# Mutating an antibody against an archaeal CRM domain-containing protein

Target, a CRM domain-containing protein from Archaea: MGDTSIMSRKVPESIRKEALSHDFQATIRIGKSGITETLLSEIDSQLTSKGIVKIKLNRGLFEKTDIPGVWDYISQETNSILVLARGNVGVLWR

Starting antibody Fv (heavy chain HC and light chain LC, each numbered sequentially): VH: EVQLLESGGGLVQPGGSLRLSCAASGFNFIFWRMSWVRQAPGKGLEWVSAISPRGGSTYYADSVKGRFTISRDNSKNTLYLQMNSLRAEDTAVYYCAKFIISRGAFDFWGQGTLVTVSS VL: DIVMTQSPDSLAVSLGERATINCKSSQSLYISNFGKDSLAWYQQKPGQPPKLLIYWASYRESGVPDRFSGSGSGTDFTLTISSLQAEDVAVYYCQQSYSYPVTFGQGTKVEIK

Predicted complex (target, then binder):
Amino acid sequence: MGDTSIMSRKVPESIRKEALSHDFQATIRIGKSGITETLLSEIDSQLTSKGIVKIKLNRGLFEKTDIPGVWDYISQETNSILVLARGNVGVLWR
Amino acid sequence: EVQLLESGGGLVQPGGSLRLSCAASGFNFIFWRMSWVRQAPGKGLEWVSAISPRGGSTYYADSVKGRFTISRDNSKNTLYLQMNSLRAEDTAVYYCAKFIISRGAFDFWGQGTLVTVSS
Amino acid sequence: DIVMTQSPDSLAVSLGERATINCKSSQSLYISNFGKDSLAWYQQKPGQPPKLLIYWASYRESGVPDRFSGSGSGTDFTLTISSLQAEDVAVYYCQQSYSYPVTFGQGTKVEIK
């Protein structure tokens, strides 16, 4: 955490293309339990094994105005880079 | 309705200490990076400090590093700024501000609290 | 540190006319993750805190009238008020959030001519 950048580092073009691919499926869904330690551990595990993860939030789980904060929070808690955030769908890379 | 209410400002002598508080309501405080931004009378805006959602990372302007400490208590929805070794040039209105990292912007600011450092 | 320089320092504009404020950064503010520049604009009226107008150089914050628009990229940015209203009398600041320390322009005072 000695990095002065406020936003993420440069994302490789291959990662950006993968994040935008229509074949790239969400493997994590956040439901009624919210953002738990167990959920954060699962995200960390997928980032460790695959490097990239697509996450969907259940509709109505969070206020619309909080959704950007949800993605910022998850990104920071998993030490990952937010590659794509579009409403209830987010892609992280590490 | 989003609210940020700063308190703890006042008159203090050079070398003194002061602790500012910012009470937050109307949003999920724990998700957000928070900052203090100050404005000397008649002057522009100067960012002072920032803290990550769970307090794991803190950042400071060089002008306050080593003298000011930012902290938060998420159970109380409160942001703090401990200011030590105060100098005349620290005189300013201090704003608490909510930062959206992915947009790079402060989307809500409190009304500010005035700190005056004078003999 | 990234230096943010605004021009002019002040300007007087007739009601209904266009006001143009420029902001230049000492380095590029482009963030590859979102393909956006990390540049925001704020309005500050006397005795009030700043209010967010524009983020990502050109995206209008919710509730901001559409007469406010932002443009530019890289190091050169512009805030335009297409038809100045009396309530737009304020000081305007640009702000970079590419890196710490977050820095603001020196401000541009807009007045009615």
């Amino acid at each position: 955490m000695g990095d002065t950048s406020i936003m993420s580092r440069k994302v490789p073009e291959s990662i950006r293309k993968e994040a935008l691919s229509h074949d790239f499926q969400a493997t994590i869904r956040i439901g009624k339990s919210g953002i738990t330690e167990t959920l954060l551990s699962e995200i960390d595990s997928q980032l460790t094994s695959k490097g990239i993860v697509k996450i969907k939030l259940n509709r109505g789980l969070f206020e619309k105005t909080d959704i950007p904060g949800v993605w910022d929070y998850i990104s920071q808690e998993t030490n990952s880079i937010l590659v794509l955030a579009r409403g209830n769908v987010g892609v992280l890379w590490r | 309705e989003v609210q940020l209410l700063e308190s703890g400002g006042g008159l203090v002598q050079p070398g003194g200490s002061l602790r500012l508080s910012c009470a937050a309501s109307g949003f999920n405080f724990i998700f957000w990076r928070m900052s203090w931004v100050r404005q000397a009378p008649g002057k522009g805006l100067e960012w002072v400090s920032a803290i990550s959602p769970r307090g794991g990372s803190t950042y400071y302007a060089d002008s306050v590093k080593g003298r000011f400490t930012i902290s938060r208590d998420n159970s109380k929805n409160t942001l703090y700024l401990q200011m030590n070794s105060l100098r005349a040039e620290d005189t300013a209105v201090y704003y608490c501000a909510k930062f959206i990292i992915s947009r790079g912007a402060f989307d809500f600011w409190g009304q500010g609290t005035l700190v005056t450092v004078s003999s | 540190d990234i230096v943010m320089t605004q021009s002019p320092d002040s300007l007087a504009v007739s009601l209904g006319e266009r006001a143009t404020i420029n902001c230049k950064s000492s380095q590029s503010l482009y963030i590859s993750n979102f393909g956006k520049d990390s540049l925001a604009w704020y309005q500050q009226k006397p005795g009030q805190p700043p209010k967010l107008l524009i983020y990502w150089a050109s995206y209008r914050e919710s509730g901001v009238p559409d007469r406010f628009s932002g443009s530019g990229s890289g190091t050169d940015f512009t805030l335009t008020i297409s038809s100045l209203q009396a309530e737009d009398v304020a000081v305007y600041y640009c702000q970079q959030s590419y890196s710490y320390p977050v820095t603001f322009g020196q401000g541009t005072k807009v007045e009615i001519k």

All structures and outcomes here are computed predictions, not experimental measurements.

## 1. HC R54Y + LC N33W

With HC R54Y + LC N33W, the binder is predicted to fall far short of its parent, the starting design. HC Arg54 forms salt bridges with target Glu37 and Glu77, which tyrosine cannot replace, and LC Asn33 rests against target Val11, where tryptophan adds considerable bulk. The variant has no reliable pose, and either mutation could be responsible.

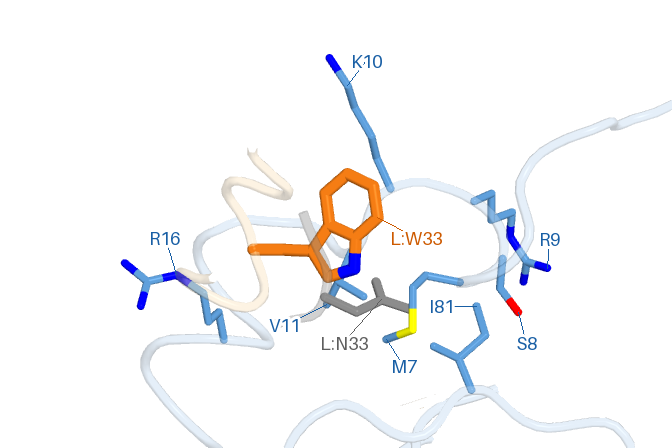
LC N33W near target Val11 and Arg16, with the old side chain gray, the new one orange and target residues blue. These views use one predicted model apiece and draw its polar contacts as dashes; the description keeps to bonds found in a majority of the models.

## 2. HC R103S + LC S99T

In our computational screen, HC R103S + LC S99T is predicted to weaken binding. HC Arg103 only grazes target Met7 and Pro68, as LC Ser99 does target Thr4, Ser5 and Ile6. These light contacts do not explain the loss, and the variant's placement is uncertain.

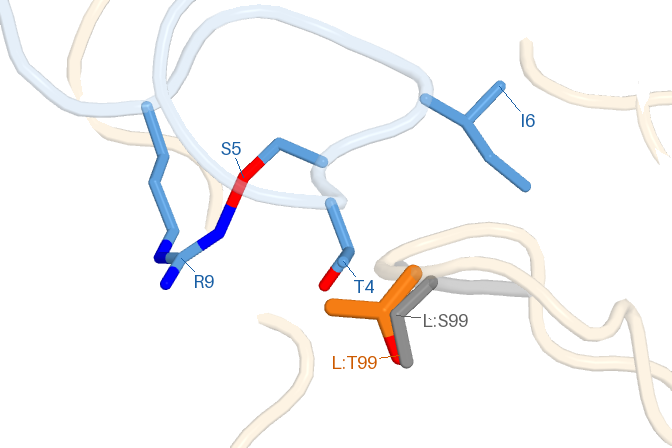
LC S99T beside target Thr4, Ser5 and Ile6.

## 3. HC F31G

As a result of HC F31G, predicted affinity drops sharply. In the parent, the Phe31 ring of CDR-H1 lies against target Ile35, Phe62, Asp66, Gly69, Val70 and Tyr73, a mostly hydrophobic patch. Glycine leaves nothing to fill it and no dependable pose emerges, suggesting that the ring is an anchor.

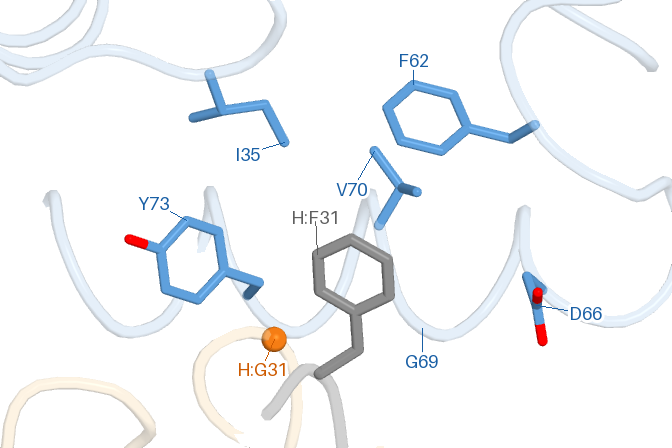
HC F31G with target Ile35, Phe62, Val70 and Tyr73.

## 4. HC I30P + HC G104E

All told, the HC I30P + HC G104E variant is expected to bind much more weakly. HC Ile30 brushes target Tyr73 and HC Gly104 brushes target Met7. The variant cannot be placed reliably. Proline may distort the backbone beside the HC Phe31 anchor, or glutamate may crowd CDR-H3.

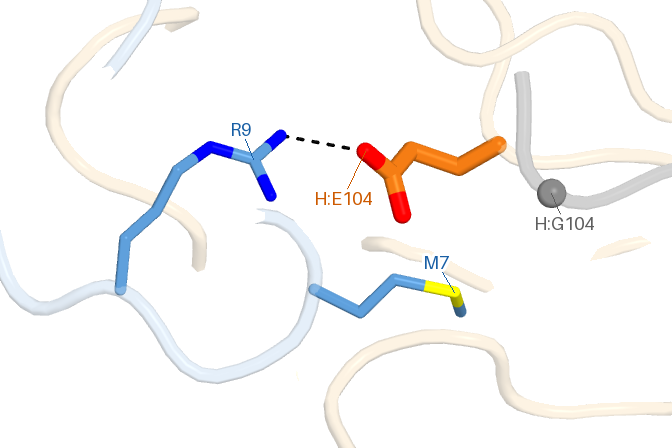
HC G104E near target Met7 and Arg9.

## 5. HC R103T

Carrying HC R103T alone, the binder underperforms the parent in the prediction. Arginine's contact with target Met7 and Pro68 is marginal, yet the pose becomes uncertain without it. Together with step 2, this suggests that a short hydroxyl side chain cannot supply its reach or charge.

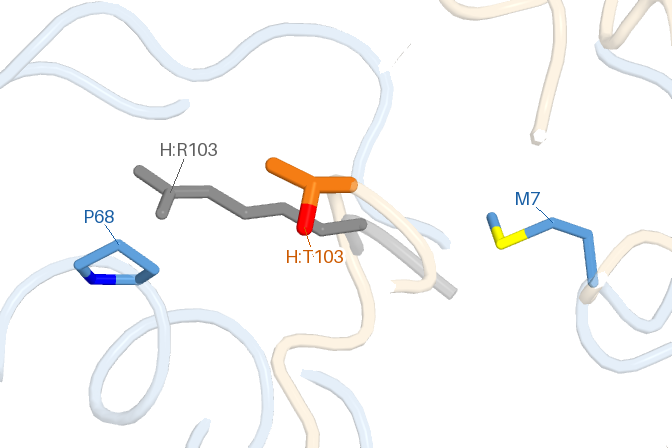
HC R103T with target Met7 and Pro68.

## 6. HC G104N + LC Y98W

The screen predicts that HC G104N + LC Y98W weakens binding. LC Tyr98 forms a backbone-to-backbone hydrogen bond with target Ile6, which tryptophan could in principle retain. With no trustworthy pose the cause stays open, although both replacements of HC Gly104 add a side chain near target Met7, where room may be limited.

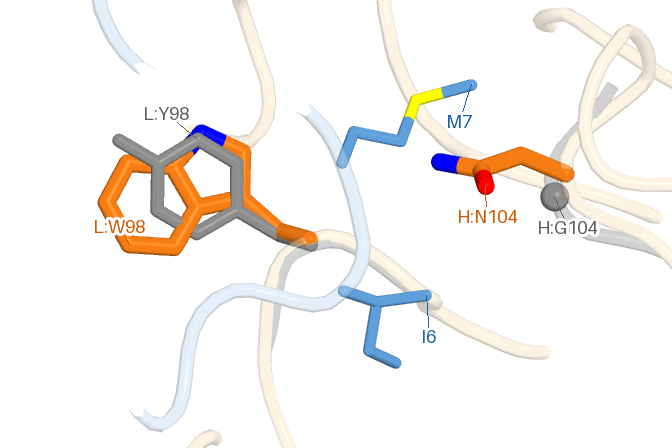
LC Y98W + HC G104N laid onto the earlier design's pose, with target Ile6 and Met7.

## 7. HC W32T + HC Y59L

Following HC W32T + HC Y59L, computed affinity falls. HC Trp32 covers target Asp66, Pro68 and Gly69, whereas HC Tyr59 only skims target Asp3. Threonine may be too small to cover that helical surface, but the pose is unresolved and neither mutation is isolated.

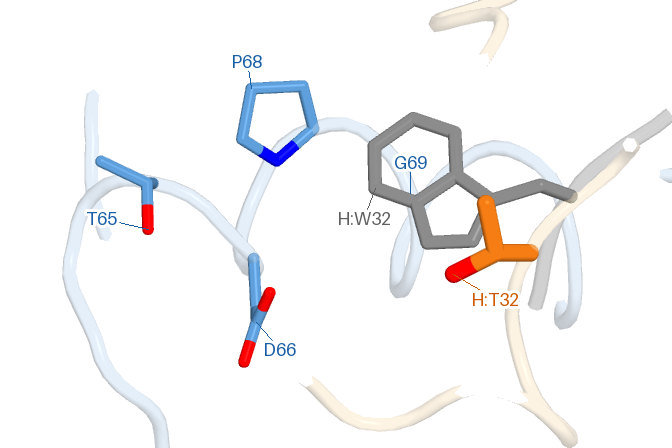
HC W32T with target Asp66, Pro68 and Gly69.

## 8. HC F27L + LC N33S

Overall, the HC F27L + LC N33S variant is predicted to bind more weakly. HC Phe27 makes little contact with target Asp66 and may mainly support its own loop. Serine at LC 33 is shorter than the asparagine that meets target Val11. Either change could explain why the model finds no clear pose.

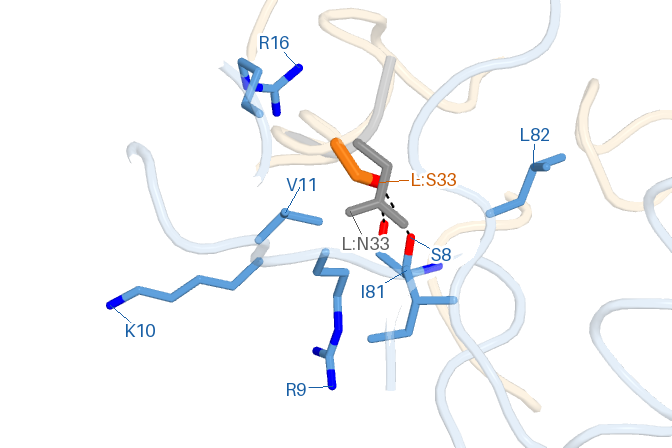
LC N33S near target Val11, Arg16 and Leu82.

## 9. HC I30V + LC Y98R

With HC I30V + LC Y98R, the binder is predicted to perform about like the parent, which is retained. HC Val30 grazes target Tyr73 just as isoleucine does. LC Arg98 keeps the backbone hydrogen bond to target Ile6 despite its very different chemistry, so this contact apparently does not require tyrosine.

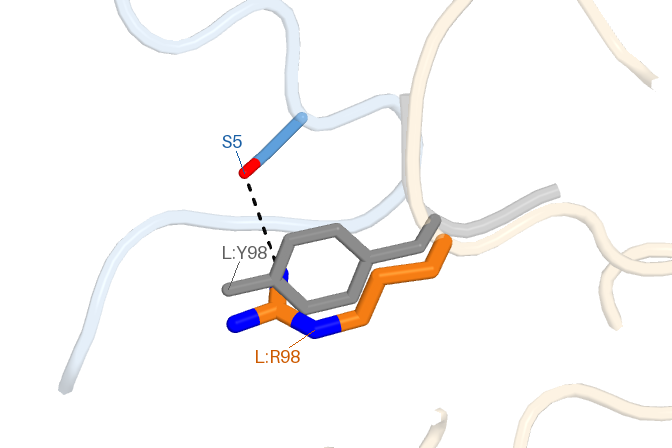
LC Y98R beside target Ser5.

## 10. HC W32F

In the screen, HC W32F is predicted to strengthen binding, and the variant becomes the parent. Phenylalanine stays on target Asp66 and Gly69 but gives up Pro68. Nearby, HC Asn28 trades its side-chain hydrogen bond and packing with target Asp66 for a bond from its own backbone. The smaller ring may let CDR-H1 settle more closely while still covering the helix.

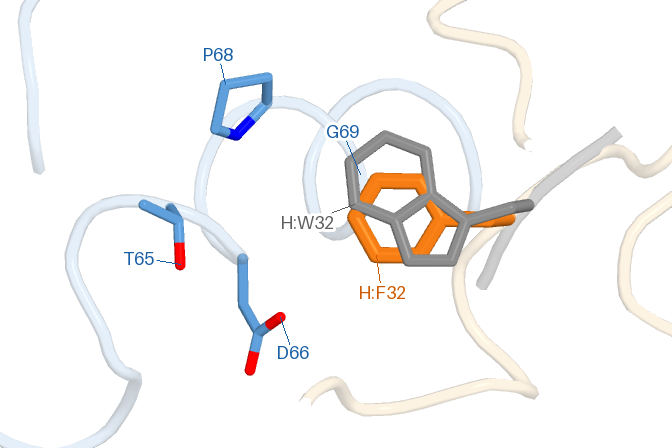
HC W32F with target Asp66, Pro68 and Gly69.

## 11. HC P53I + LC F34V

As a result of HC P53I + LC F34V, predicted affinity is lost. HC Ile53 still contacts target Tyr73 and LC Val34 still contacts target Met7, but HC Arg54 no longer lies against Tyr73. Proline's rigidity may position that arginine, although the smaller hydrophobic surface at LC 34 could also matter.

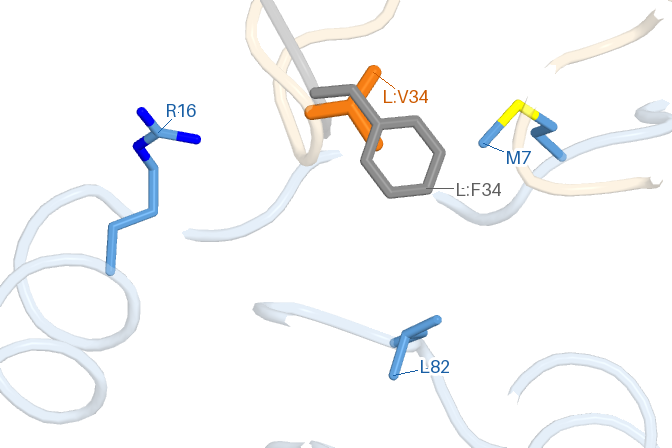
LC F34V with target Met7, Arg16 and Leu82.

## 12. HC F31S + LC Y100F

All told, the HC F31S + LC Y100F variant binds far more weakly in the model and lacks a reliable pose. LC Tyr100 bonds to target Thr4 through the backbone and packs against target Ile6, both plausible for phenylalanine. The likelier cause, given step 3, is that small, polar HC Ser31 vacates the hydrophobic patch.

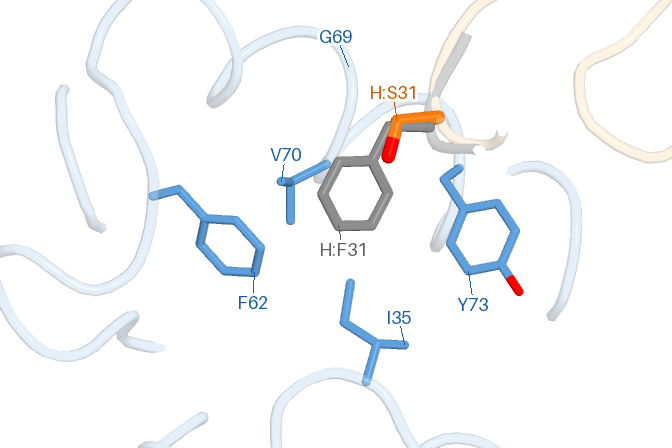
HC F31S with target Ile35, Phe62, Val70 and Tyr73.

## 13. LC S97W

Carrying LC S97W, the binder is predicted to fall well below the parent. Ser97 sits at the edge of contact with target Ile6, next to the LC 98 backbone hydrogen bond. No dependable pose results, perhaps because the large indole displaces the target's N-terminal segment from CDR-L3.

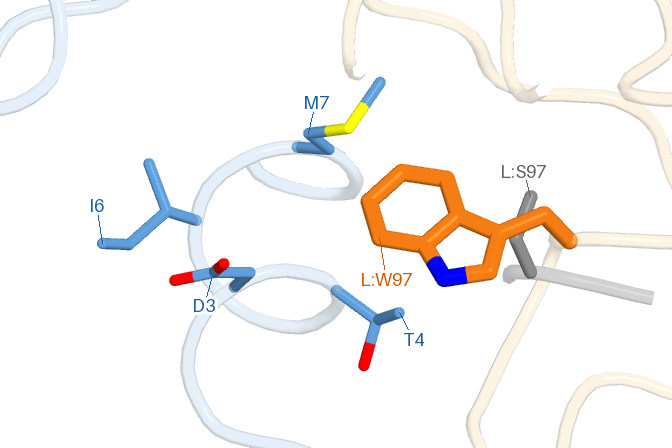
LC S97W near target Thr4, Ile6 and Met7.

## 14. LC N33L

Our screen predicts that LC N33L greatly weakens binding. Leucine keeps contact with target Val11 and adds Ser8, but the position's backbone hydrogen bond to target Arg16 disappears. HC Asn28 also loses its bond to target Asp66, while HC Arg54 gains a salt bridge with target Glu37. Tryptophan and serine at LC 33 also appear in weaker variants, so asparagine's combination of size and polarity may matter.

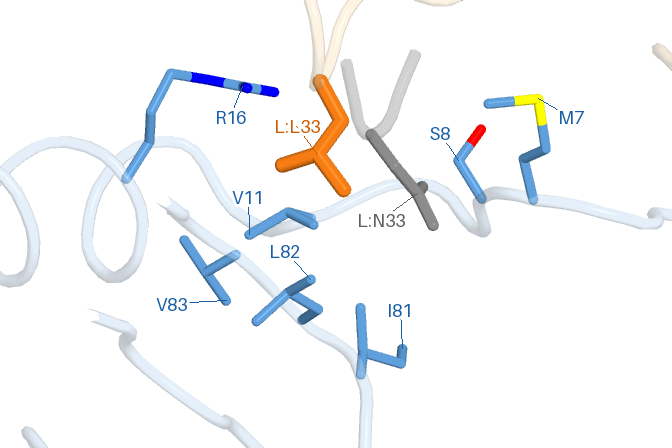
LC N33L with target Ser8, Val11 and Arg16.

## 15. HC R33N + LC Y98I

Through HC R33N + LC Y98I, predicted affinity is gained, and both mutations are carried forward. Where HC Arg33 only grazes target Gln76 in the parent, asparagine hydrogen-bonds to it, a natural pairing of amides. LC Ile98 preserves the backbone bond to target Ile6. Elsewhere, HC Arg103 settles against target Pro68 and HC Ile101 loses its packing on target Asp72. The new hydrogen bond plausibly helps, but neither mutation is tested alone.

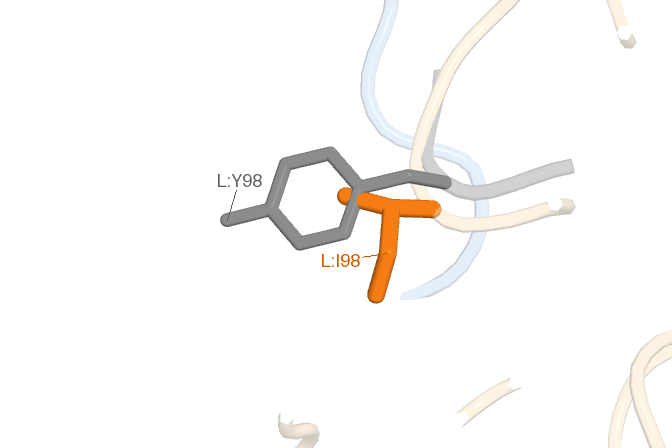
LC Y98I, with no target residue close enough to be drawn.

## 16. HC N28A + HC I101V

Overall, the HC N28A + HC I101V variant is expected to bind more strongly and becomes the parent. HC Ala28 keeps the backbone hydrogen bond to target Asp66 and now packs against it. HC Val101 likewise keeps its backbone bond to target Asp72, with its packing shifted from target Met7 to Asp72. LC Asn33 loses its bond to target Arg16. Smaller side chains may allow a closer fit around the aspartates, though the contributions cannot be separated.

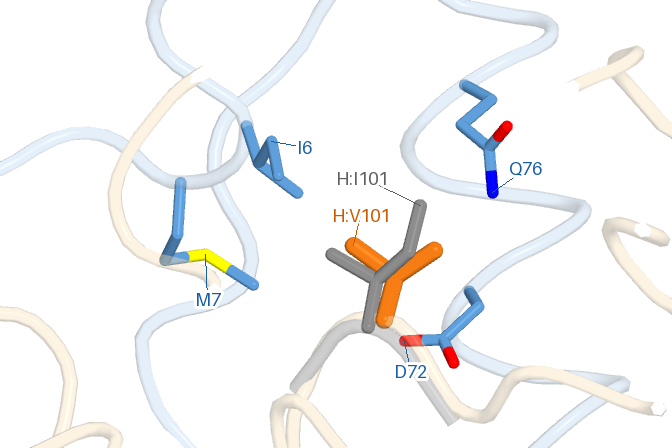
HC I101V with target Met7, Asp72 and Gln76.

## 17. HC N33Y + LC Y100L

With HC N33Y + LC Y100L, the binder is predicted to underperform the parent. HC Tyr33 swaps the hydrogen bond to target Gln76 for packing and bonds to target Asp3 instead. LC Leu100 makes no stable contact, forfeiting target Thr4 and Ile6, and HC Phe99 and LC Ile98 also release Ile6. LC Asn33 moves from target Met7 toward Arg16 and Ile81. The loosened grip on the target's N-terminal segment probably outweighs the new contacts.

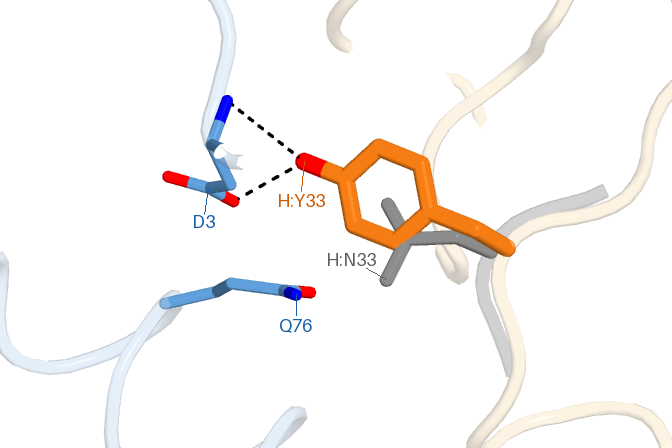
HC N33Y with target Asp3 and Gln76.

## 18. HC F31V + LC S32Y

In our computational screen, HC F31V + LC S32Y is predicted to weaken binding severely. HC Val31 reaches target Gly69 and Tyr73 but not Ile35, Phe62 or Val70, suggesting that hydrophobicity without size is insufficient. LC Tyr32 leans on target Lys10, losing serine's hydrogen bonds to the backbone of target Arg9 and Val11. Packing of HC Phe99 on target Ile6 and LC Asn33 on target Val11 also disappears. Both mutations may contribute.

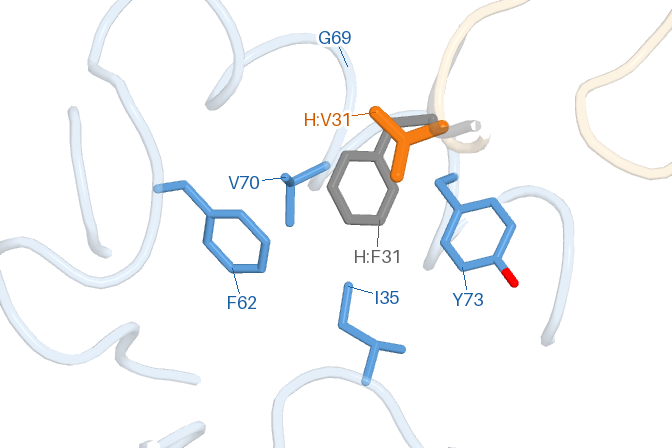
HC F31V with target Ile35, Phe62, Gly69, Val70 and Tyr73.

## Final design and target preferences

The best design, from step 16, carries HC N28A + HC W32F + HC R33N + HC I101V + LC Y98I. It has a confidently modelled interface and is predicted to bind far better than the start.

Final sequence: VH: EVQLLESGGGLVQPGGSLRLSCAASGFAFIFFNMSWVRQAPGKGLEWVSAISPRGGSTYYADSVKGRFTISRDNSKNTLYLQMNSLRAEDTAVYYCAKFIVSRGAFDFWGQGTLVTVSS VL: DIVMTQSPDSLAVSLGERATINCKSSQSLYISNFGKDSLAWYQQKPGQPPKLLIYWASYRESGVPDRFSGSGSGTDFTLTISSLQAEDVAVYYCQQSISYPVTFGQGTKVEIK

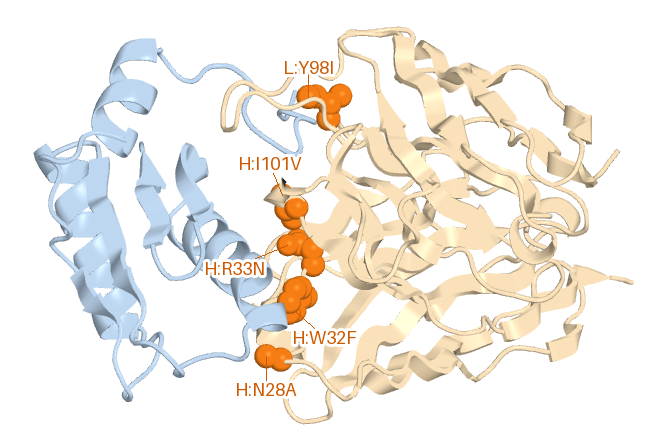
The final complex, with the target pale blue, the binder pale orange and side chains that differ from the start as orange spheres.

On the target's helical face, the predictions favor a large aromatic at HC 31 to fill the patch around Ile35, Phe62, Val70 and Tyr73, and phenylalanine over tryptophan at HC 32. Small residues at HC 28 and HC 101 suit the backbone hydrogen bonds to target Asp66 and Asp72, with HC Ser102 also bonding to Asp72. The favored design pairs HC Asn33 with target Gln76, HC Arg54 with target Glu77 and HC Arg103 with target Pro68.

Along the target's N-terminal segment, the predictions favor backbone pairing by LC 98, which accepts varied side chains, and LC Tyr100, with HC Phe99 against target Ile6. Small polar LC Ser32 and LC Asn33 supply hydrogen bonds to the target backbone, while LC Phe34 covers target Leu82, Val83 and Leu84.

The clearest changes to avoid are shrinking HC Phe31, shortening HC Arg103, placing leucine at LC 33 and adding bulk at LC 97. Paired mutations also argue, less firmly, against replacing HC Pro53, HC Arg54 or HC Gly104.